# Reading a nanobody interface on elongation factor P, one substitution at a time

The target is elongation factor P from Erythrobacteraceae, possibly one domain of it.

Target sequence: MGKSIASRFDHIDIEKSTLRAVIINDDELTLEMDFCLEPQHPDYEEPGEDEECCWHPGLLKFAGISKLQLDRRETDKDGIQRRFAIQKFNIEGTKFDMECEWGDIHLAARSIRVLTE

Starting nanobody, numbered straight along the chain: QVQLVESVGGLVQPGDSLRLSCAASGPTSSIVAVAWFRQVPGKEREFVSHILSDGSTRYADSVEGRFTISRDSAKRTVYLQMNTLAPEDTAAYYCAAASGLVVFLPGPGDYASWGQGTLVTVSS

Predicted structure:
Amino acid sequence: MGKSIASRFDHIDIEKSTLRAVIINDDELTLEMDFCLEPQHPDYEEPGEDEECCWHPGLLKFAGISKLQLDRRETDKDGIQRRFAIQKFNIEGTKFDMECEWGDIHLAARSIRVLTE
Amino acid sequence: QVQLVESVGGLVQPGDSLRLSCAASGPTSSIVAVAWFRQVPGKEREFVSHILSDGSTRYADSVEGRFTISRDSAKRTVYLQMNTLAPEDTAAYYCAAASGLVVFLPGPGDYASWGQGTLVTVSS
């Protein structure tokens, strides 16, 4: 990991983004997200009066994962909530830590990719 | 409440091809994976293939190179193209959809919606 989080996520505010799904397939973990775009992003459009962000669907893909921990909170006991606000997002070397309304995700990964489609 | 309807299967000869379809209805935008499983009587359901919401695919070793999974998003339909069929491929084939927040693949446990199954028989 040679780059800061800001430079890898070119004009995407991950900490204002929301999580829709976590998909684990062997040693790959995919976060399906609605990204909060910053004004400098090429797909940016001014949000409506009722919206906090310019939302754009996207993926965070983690490859070569290990040490996966999923610490679920009890806040969605019925499984009805579909979107979970991100509260903190941190990468240190190979370690990824994310806190969200659903709960916390901790893992080590060989690589991370950001896909806006 | 996702509902899945499989095409009719068939009776074919070894070496033949057959294409199955799985049409989805209901809240399909929440689907993160569609898979095919198969089951021979007296045995557990066996993973065949899946296609994820990002378009990536996976195949069981026993079918890789012979079977191809694909999706037509406009028709909300997933296909399984089965080539070079052998008697060992005889089974009931089921399509399934996963839409939970956290899903562990490729096992069947996180697939909440299932088709009725369709029989494919390859003569021996």

Everything said here about structure or binding comes from computed models, not from laboratory measurement.

## Step 1: R58K

Arg58 sits in the binder's CDR2 loop. In the starting design it hydrogen-bonds to the target's Asn25 and forms a salt bridge with the target's Asp26. The substitution puts lysine there.

Q: Is the nanobody a worse predicted binder after R58K than the starting design is?

A: No, it is predicted to bind about the same. Lys58 keeps the salt bridge with Asp26 but loses the hydrogen bond to Asn25. Both side chains are positively charged, which probably matters most beside an acidic residue. The starting design stays the best so far, with Arg58.

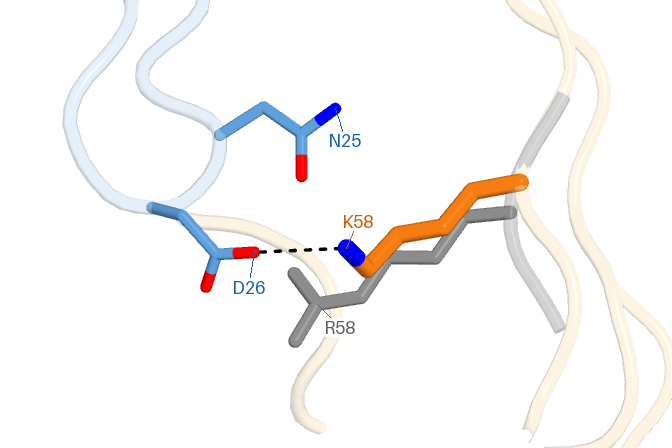
R58K in close-up, with the old side chain in gray, the new one in orange and the target's Asn25 and Asp26 in blue. In every panel, a dashed line is a polar contact in that particular model; the discussion ignores those that don't recur across predictions.

## Step 2: L101V

Leu101 lies in CDR3, the binder's long third loop. It packs against the target's Ala21, Phe84 and Trp102, and its backbone pairs with the backbone of the target's Val22. Valine is a shorter side chain of the same greasy kind.

Q: Briefly, L101V and predicted binding?

A: Improves it. Val101 keeps the backbone pairing with Val22 and the packing on Phe84 and Trp102, while the contact with Ala21 goes. Perhaps the smaller side chain simply suits this spot better; the contact list alone does not explain the gain. Val101 is carried forward.

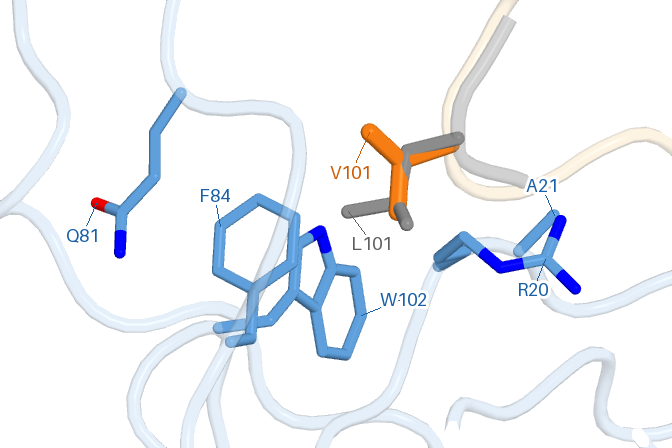
L101V in close-up, with the target's Arg20, Ala21, Gln81, Phe84 and Trp102.

## Step 3: F104Y

Phe104, also in CDR3, rests on three greasy target residues: Ile24, Leu68 and Leu70. Tyrosine keeps the aromatic ring and adds a hydroxyl group.

Q: Evaluate F104Y: is it predicted to be a better binder, a worse one, or equivalent?

A: Equivalent. Tyr104 still packs on Ile24 and Leu70, though not on Leu68. The retained ring probably does most of the work, with the added hydroxyl neither helping nor hurting noticeably. The best design so far keeps Phe104.

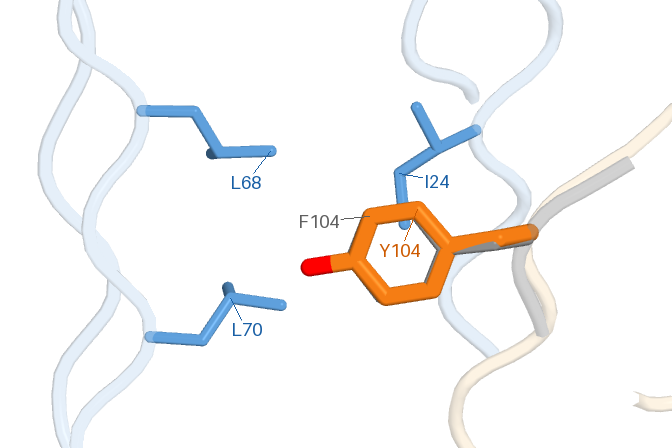
F104Y in close-up, with the target's Ile24, Leu68 and Leu70.

## Step 4: F104P

The same Phe104, with its packing on the target's Ile24, Leu68 and Leu70, is now exchanged for proline, which is smaller and has no aromatic ring.

Q: Where does the F104P variant land in the predictions, relative to the best design so far?

A: Far below it. The model finds no placement on the target that can be trusted, so there are no new contacts to read. The likely reason is the loss of a large aromatic side chain from a greasy patch. Phe104 stays.

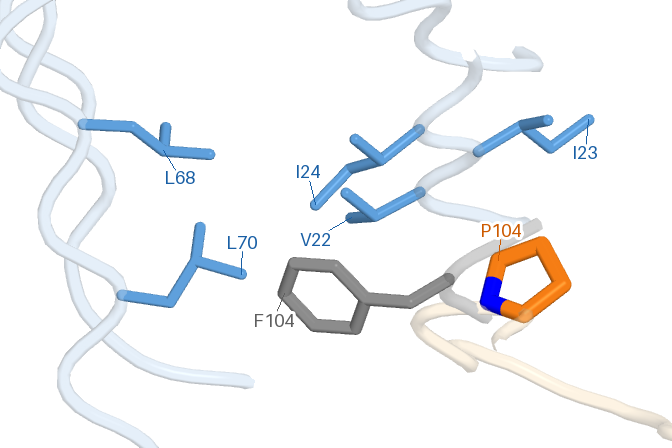
F104P in close-up, with the target's Val22, Ile23, Ile24, Leu68 and Leu70.

## Step 5: R58K, with Val101 in place

The lysine substitution in CDR2 returns, this time on a design that carries Val101. Arg58 again starts with its hydrogen bond to the target's Asn25 and its salt bridge with the target's Asp26.

Q: Is this a worse predicted binder after R58K than the best design so far is?

A: No, the two are predicted to bind about equally well. As before, Lys58 holds the salt bridge and gives up the hydrogen bond, which suggests that the positive charge counts for more than the extra bond. Arg58 stays.

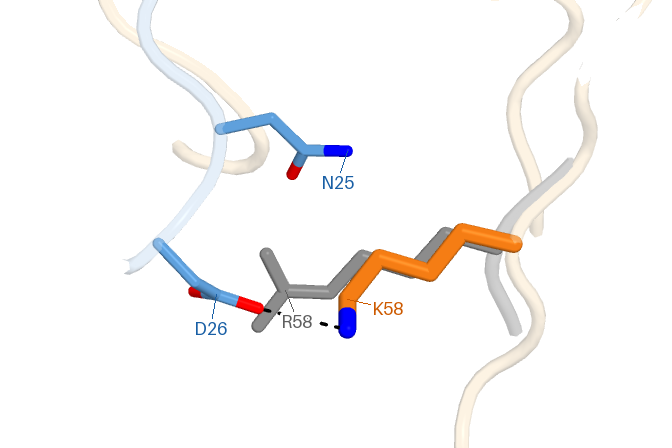
R58K on the design with Val101, in close-up with the target's Asn25 and Asp26.

## Step 6: P106N

Pro106 is near the far end of the binder's CDR3 contact stretch and only grazes the target's Asn25 and Asp26. Asparagine is polar and lacks proline's rigid ring.

Q: Briefly, P106N and predicted binding?

A: Impairs it. Asn106 makes no lasting contact with the target, and the binder's Val103 loses its packing on the target's Ile23. Since Pro106 touched so little itself, its value may lie in stiffening the loop. It is kept.

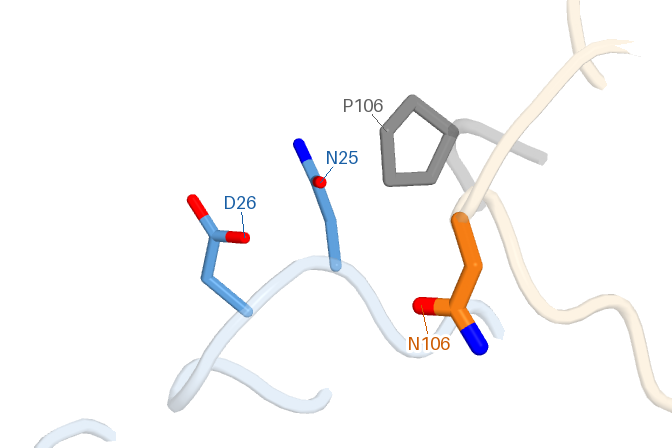
P106N in close-up, with the target's Asn25 and Asp26.

## Step 7: L105I

Leu105, in CDR3, packs on the target's Ile23 and pairs backbone to backbone with the target's Ile24. Isoleucine has the same number of carbons, branched closer to the backbone.

Q: Evaluate L105I: is it predicted to be a better binder, a worse one, or equivalent?

A: Worse, by a wide margin. The model no longer settles on a reliable way of docking. Size and greasiness are nearly unchanged, so the side chain's shape is the likely culprit. Leu105 stays.

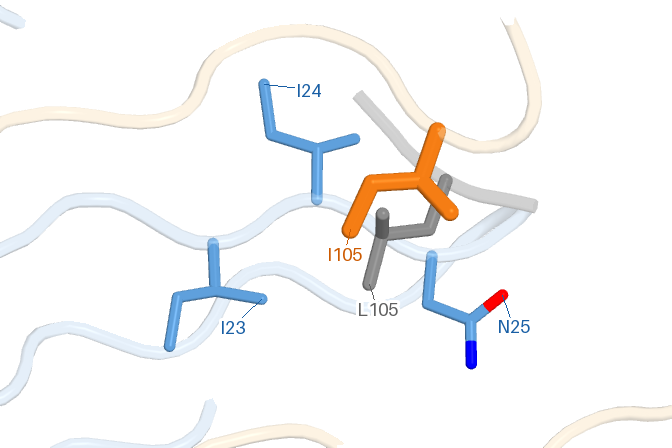
L105I in close-up, with the target's Ile23, Ile24 and Asn25.

## Step 8: F104M

Back at CDR3 position 104, methionine replaces the phenylalanine that packs on the target's Ile24, Leu68 and Leu70. It is greasy and fairly long, but flexible and not aromatic.

Q: Where does the F104M variant land in the predictions, relative to the best design so far?

A: Far below it. Met104 reaches only Ile24, and the binder's Val103 lets go of the target's Ile23. Greasiness alone seems not to be enough here; an aromatic ring appears to be needed. Phe104 stays.

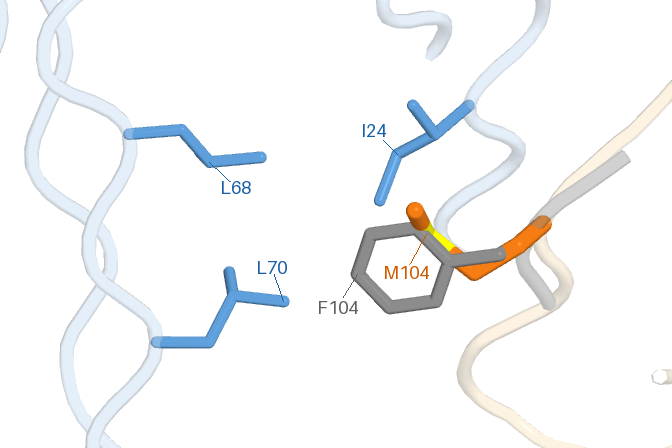
F104M in close-up, with the target's Ile24, Leu68 and Leu70.

## Step 9: S30Y

Ser30 belongs to the binder's CDR1 loop and has only a marginal contact with the target's Arg82. Tyrosine is much larger and aromatic.

Q: Is this a worse predicted binder after S30Y than the best design so far is?

A: No, it is predicted to bind better. Tyr30 packs on Arg82, and the backbone of the binder's Ser99 gains a hydrogen bond to the same arginine. A broad aromatic ring probably offers the long, charged side chain a better surface than a small serine can. Tyr30 joins Val101 in the best design so far.

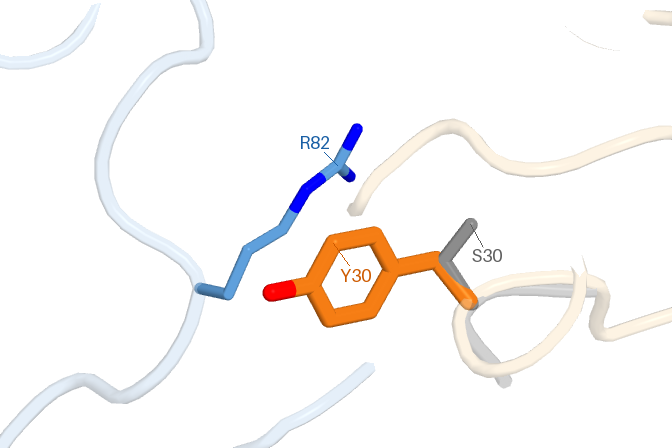
S30Y in close-up, with the target's Arg82.

## Step 10: V101D

Val101 in CDR3 packs on the target's Phe84 and Trp102 and pairs through its backbone with the target's Val22. Aspartate is similar in size but negatively charged.

Q: Briefly, V101D and predicted binding?

A: Impairs it severely. No believable docked arrangement comes out of the model. Placing a charge against two aromatic residues is the probable fault. Val101 stays.

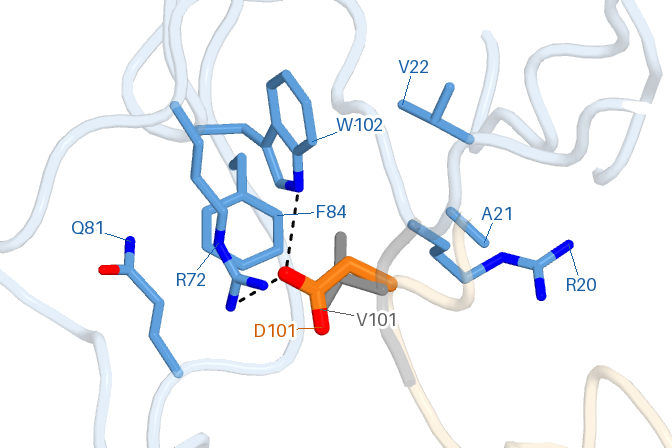
V101D in close-up, with the target's Arg20, Ala21, Val22, Arg72, Gln81, Phe84 and Trp102.

## Step 11: V101L

This substitution restores the leucine of the starting design, now alongside Tyr30. Val101 still has its packing on the target's Phe84 and Trp102 and its backbone pairing with the target's Val22.

Q: Evaluate V101L: is it predicted to be a better binder, a worse one, or equivalent?

A: Worse. Leu101 keeps all of those contacts, but the binder's Phe104 loses its packing on the target's Leu68. The result agrees with step 2: the bulkier side chain may be slightly too large for this spot. Val101 stays.

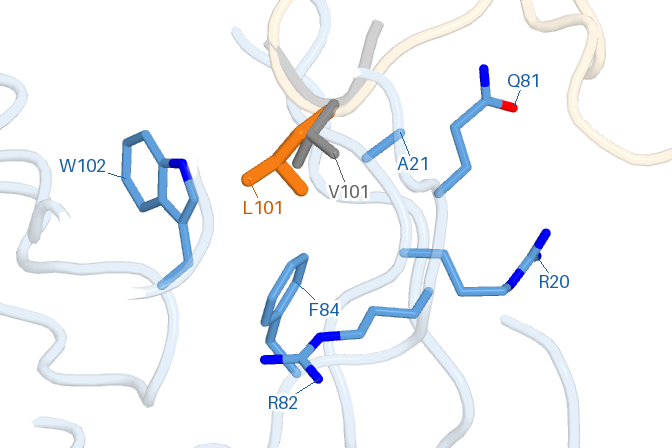
V101L in close-up, with the target's Arg20, Ala21, Gln81, Arg82, Phe84 and Trp102.

## Step 12: P106A

Pro106, which barely meets the target's Asn25 and Asp26, is exchanged for alanine, a small residue without the rigid ring.

Q: Where does the P106A variant land in the predictions, relative to the best design so far?

A: Far below it. Ala106 has no stable contact, and the damage shows elsewhere in CDR3: Ser99 loses its hydrogen bond to the target's Arg82, Val103 its packing on Ile23, and Phe104 its packing on Leu68. This fits the idea that proline's stiffness helps hold the loop in shape. Pro106 stays.

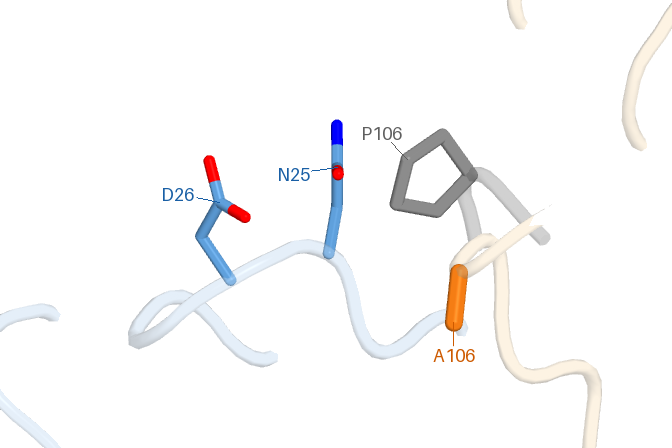
P106A in close-up, with the target's Asn25 and Asp26.

## Step 13: V103I

Val103, at the middle of the CDR3 contact stretch, packs on the target's Ile23 and pairs through its backbone with the target's Val22 and Ile24. Isoleucine is one carbon larger.

Q: Is this a worse predicted binder after V103I than the best design so far is?

A: Yes, it is predicted to bind worse. The backbone pairing survives, but Ile103 no longer packs on Ile23, and Phe104 loses Leu68. The binder's Leu105 does gain packing on the target's Asn25, without making up the difference. The extra bulk is probably unwelcome. Val103 stays.

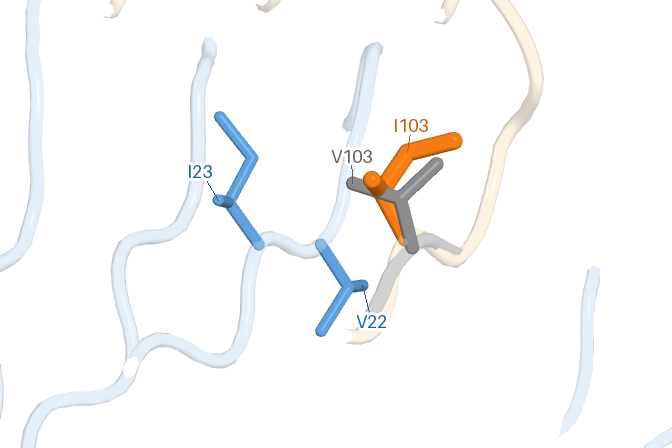
V103I in close-up, with the target's Val22 and Ile23.

## Step 14: L105A

Leu105, which packs on the target's Ile23 and pairs with the backbone of Ile24, is cut down to alanine.

Q: Briefly, L105A and predicted binding?

A: Impairs it greatly. Ala105 keeps the backbone pairing but not the packing on Ile23. Ser99 also loses Arg82, Val103 loses Ile23, and Phe104 loses Leu68. Alanine is probably too small to fill leucine's place. Leu105 stays.

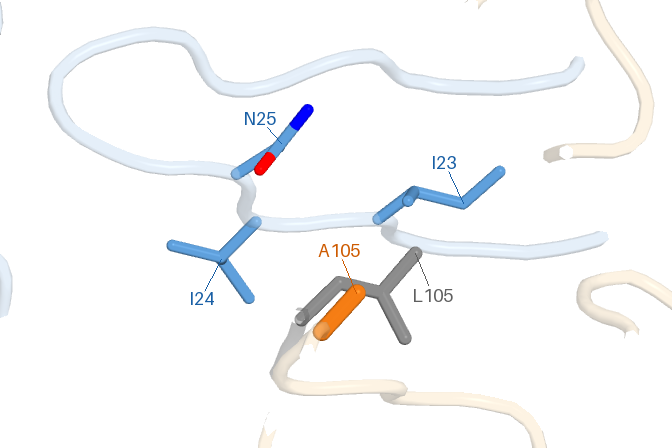
L105A in close-up, with the target's Ile23, Ile24 and Asn25.

## Step 15: L105Q

At the same CDR3 position, glutamine replaces the leucine that packs on the target's Ile23 and pairs with Ile24. It is of comparable length, but polar.

Q: Evaluate L105Q: is it predicted to be a better binder, a worse one, or equivalent?

A: Much worse. The modelled complex is too uncertain to give any contacts. A polar group is likely a poor partner for greasy Ile23. Leu105 stays.

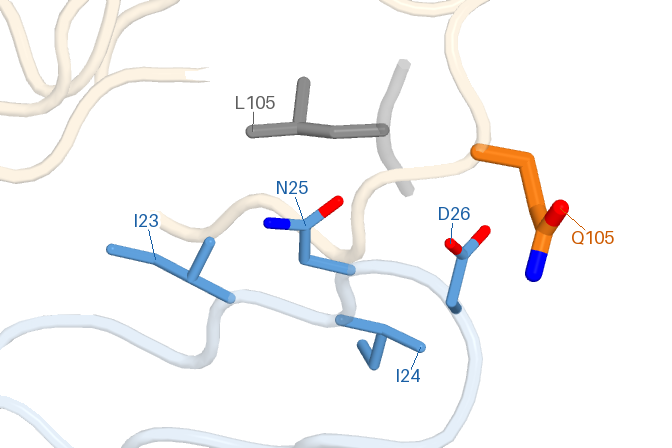
L105Q laid onto the earlier design's pose, with the target's Ile23, Ile24, Asn25 and Asp26.

## Step 16: V103Y

Val103, with its packing on the target's Ile23 and its backbone pairing to Val22 and Ile24, gives way to tyrosine, a far larger aromatic residue.

Q: Where does the V103Y variant land in the predictions, relative to the best design so far?

A: Far below it. The model offers no dependable position for the binder. Size is the likely problem, in keeping with the smaller setback from isoleucine. Val103 stays.

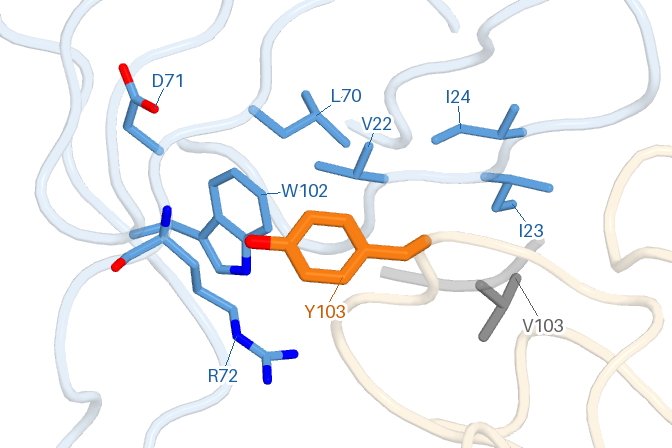
V103Y in close-up, with the target's Val22, Ile23, Ile24, Leu70, Asp71, Arg72 and Trp102.

## Step 17: L105W

Leu105, still packed on the target's Ile23 and paired with the backbone of Ile24, is replaced by tryptophan, the bulkiest of the natural side chains.

Q: Is this a worse predicted binder after L105W than the best design so far is?

A: Yes, far worse by prediction. Once more the model cannot commit to a docked pose. Tryptophan is greasy enough, so its bulk is the likelier obstacle. Leu105 stays.

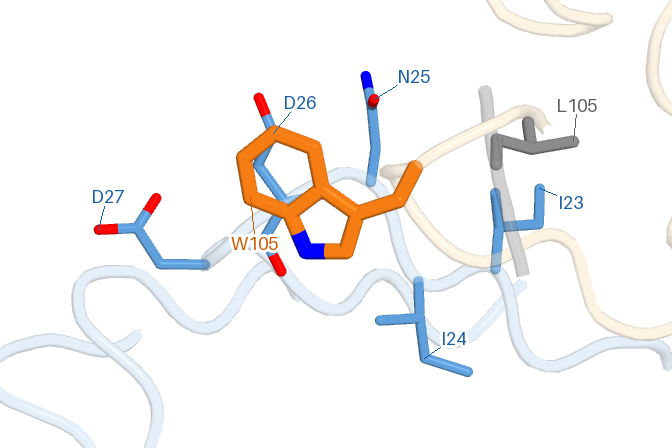
L105W laid onto the earlier design's pose, with the target's Ile23, Ile24, Asn25, Asp26 and Asp27.

## The final design

The best design overall is the starting nanobody with two substitutions, L101V and S30Y. It is predicted to bind far better than the starting design.

Final nanobody sequence: QVQLVESVGGLVQPGDSLRLSCAASGPTSYIVAVAWFRQVPGKEREFVSHILSDGSTRYADSVEGRFTISRDSAKRTVYLQMNTLAPEDTAAYYCAAASGVVVFLPGPGDYASWGQGTLVTVSS

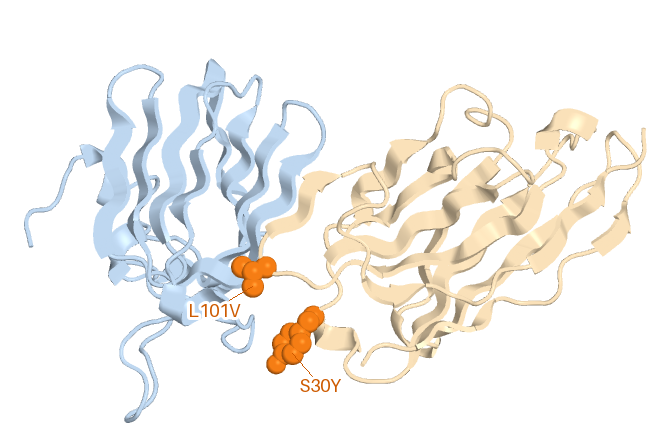
The whole final complex, with the target in pale blue, the binder in pale orange and the side chains that differ from the start as orange spheres.

## What this target wants from a binder

The predictions favor a CDR3 that pairs its backbone with the target's Val22 and Ile24 while laying greasy side chains over the surface around them. Position 101 favors a compact, greasy valine; leucine is tolerated less well, and a negative charge should be avoided. Position 103 also favors valine, with larger side chains predicted to do harm. Position 104 needs an aromatic ring, either phenylalanine or tyrosine, to cover Ile24 and its greasy neighbors. Position 105 is the strictest: only leucine holds up, and changes of shape, size or polarity all cost dearly. Proline at 106 is worth keeping although it hardly touches the target, perhaps because it steadies the loop.

Outside CDR3, the predictions favor a large aromatic residue at position 30 to cover Arg82, though only tyrosine was tried in place of serine. Position 58 needs a positive charge facing Asp26, and arginine and lysine serve about equally well. Val32, Ser53, Asp54 and Val102 also touch the target in the final model, but none was varied, so their importance remains open.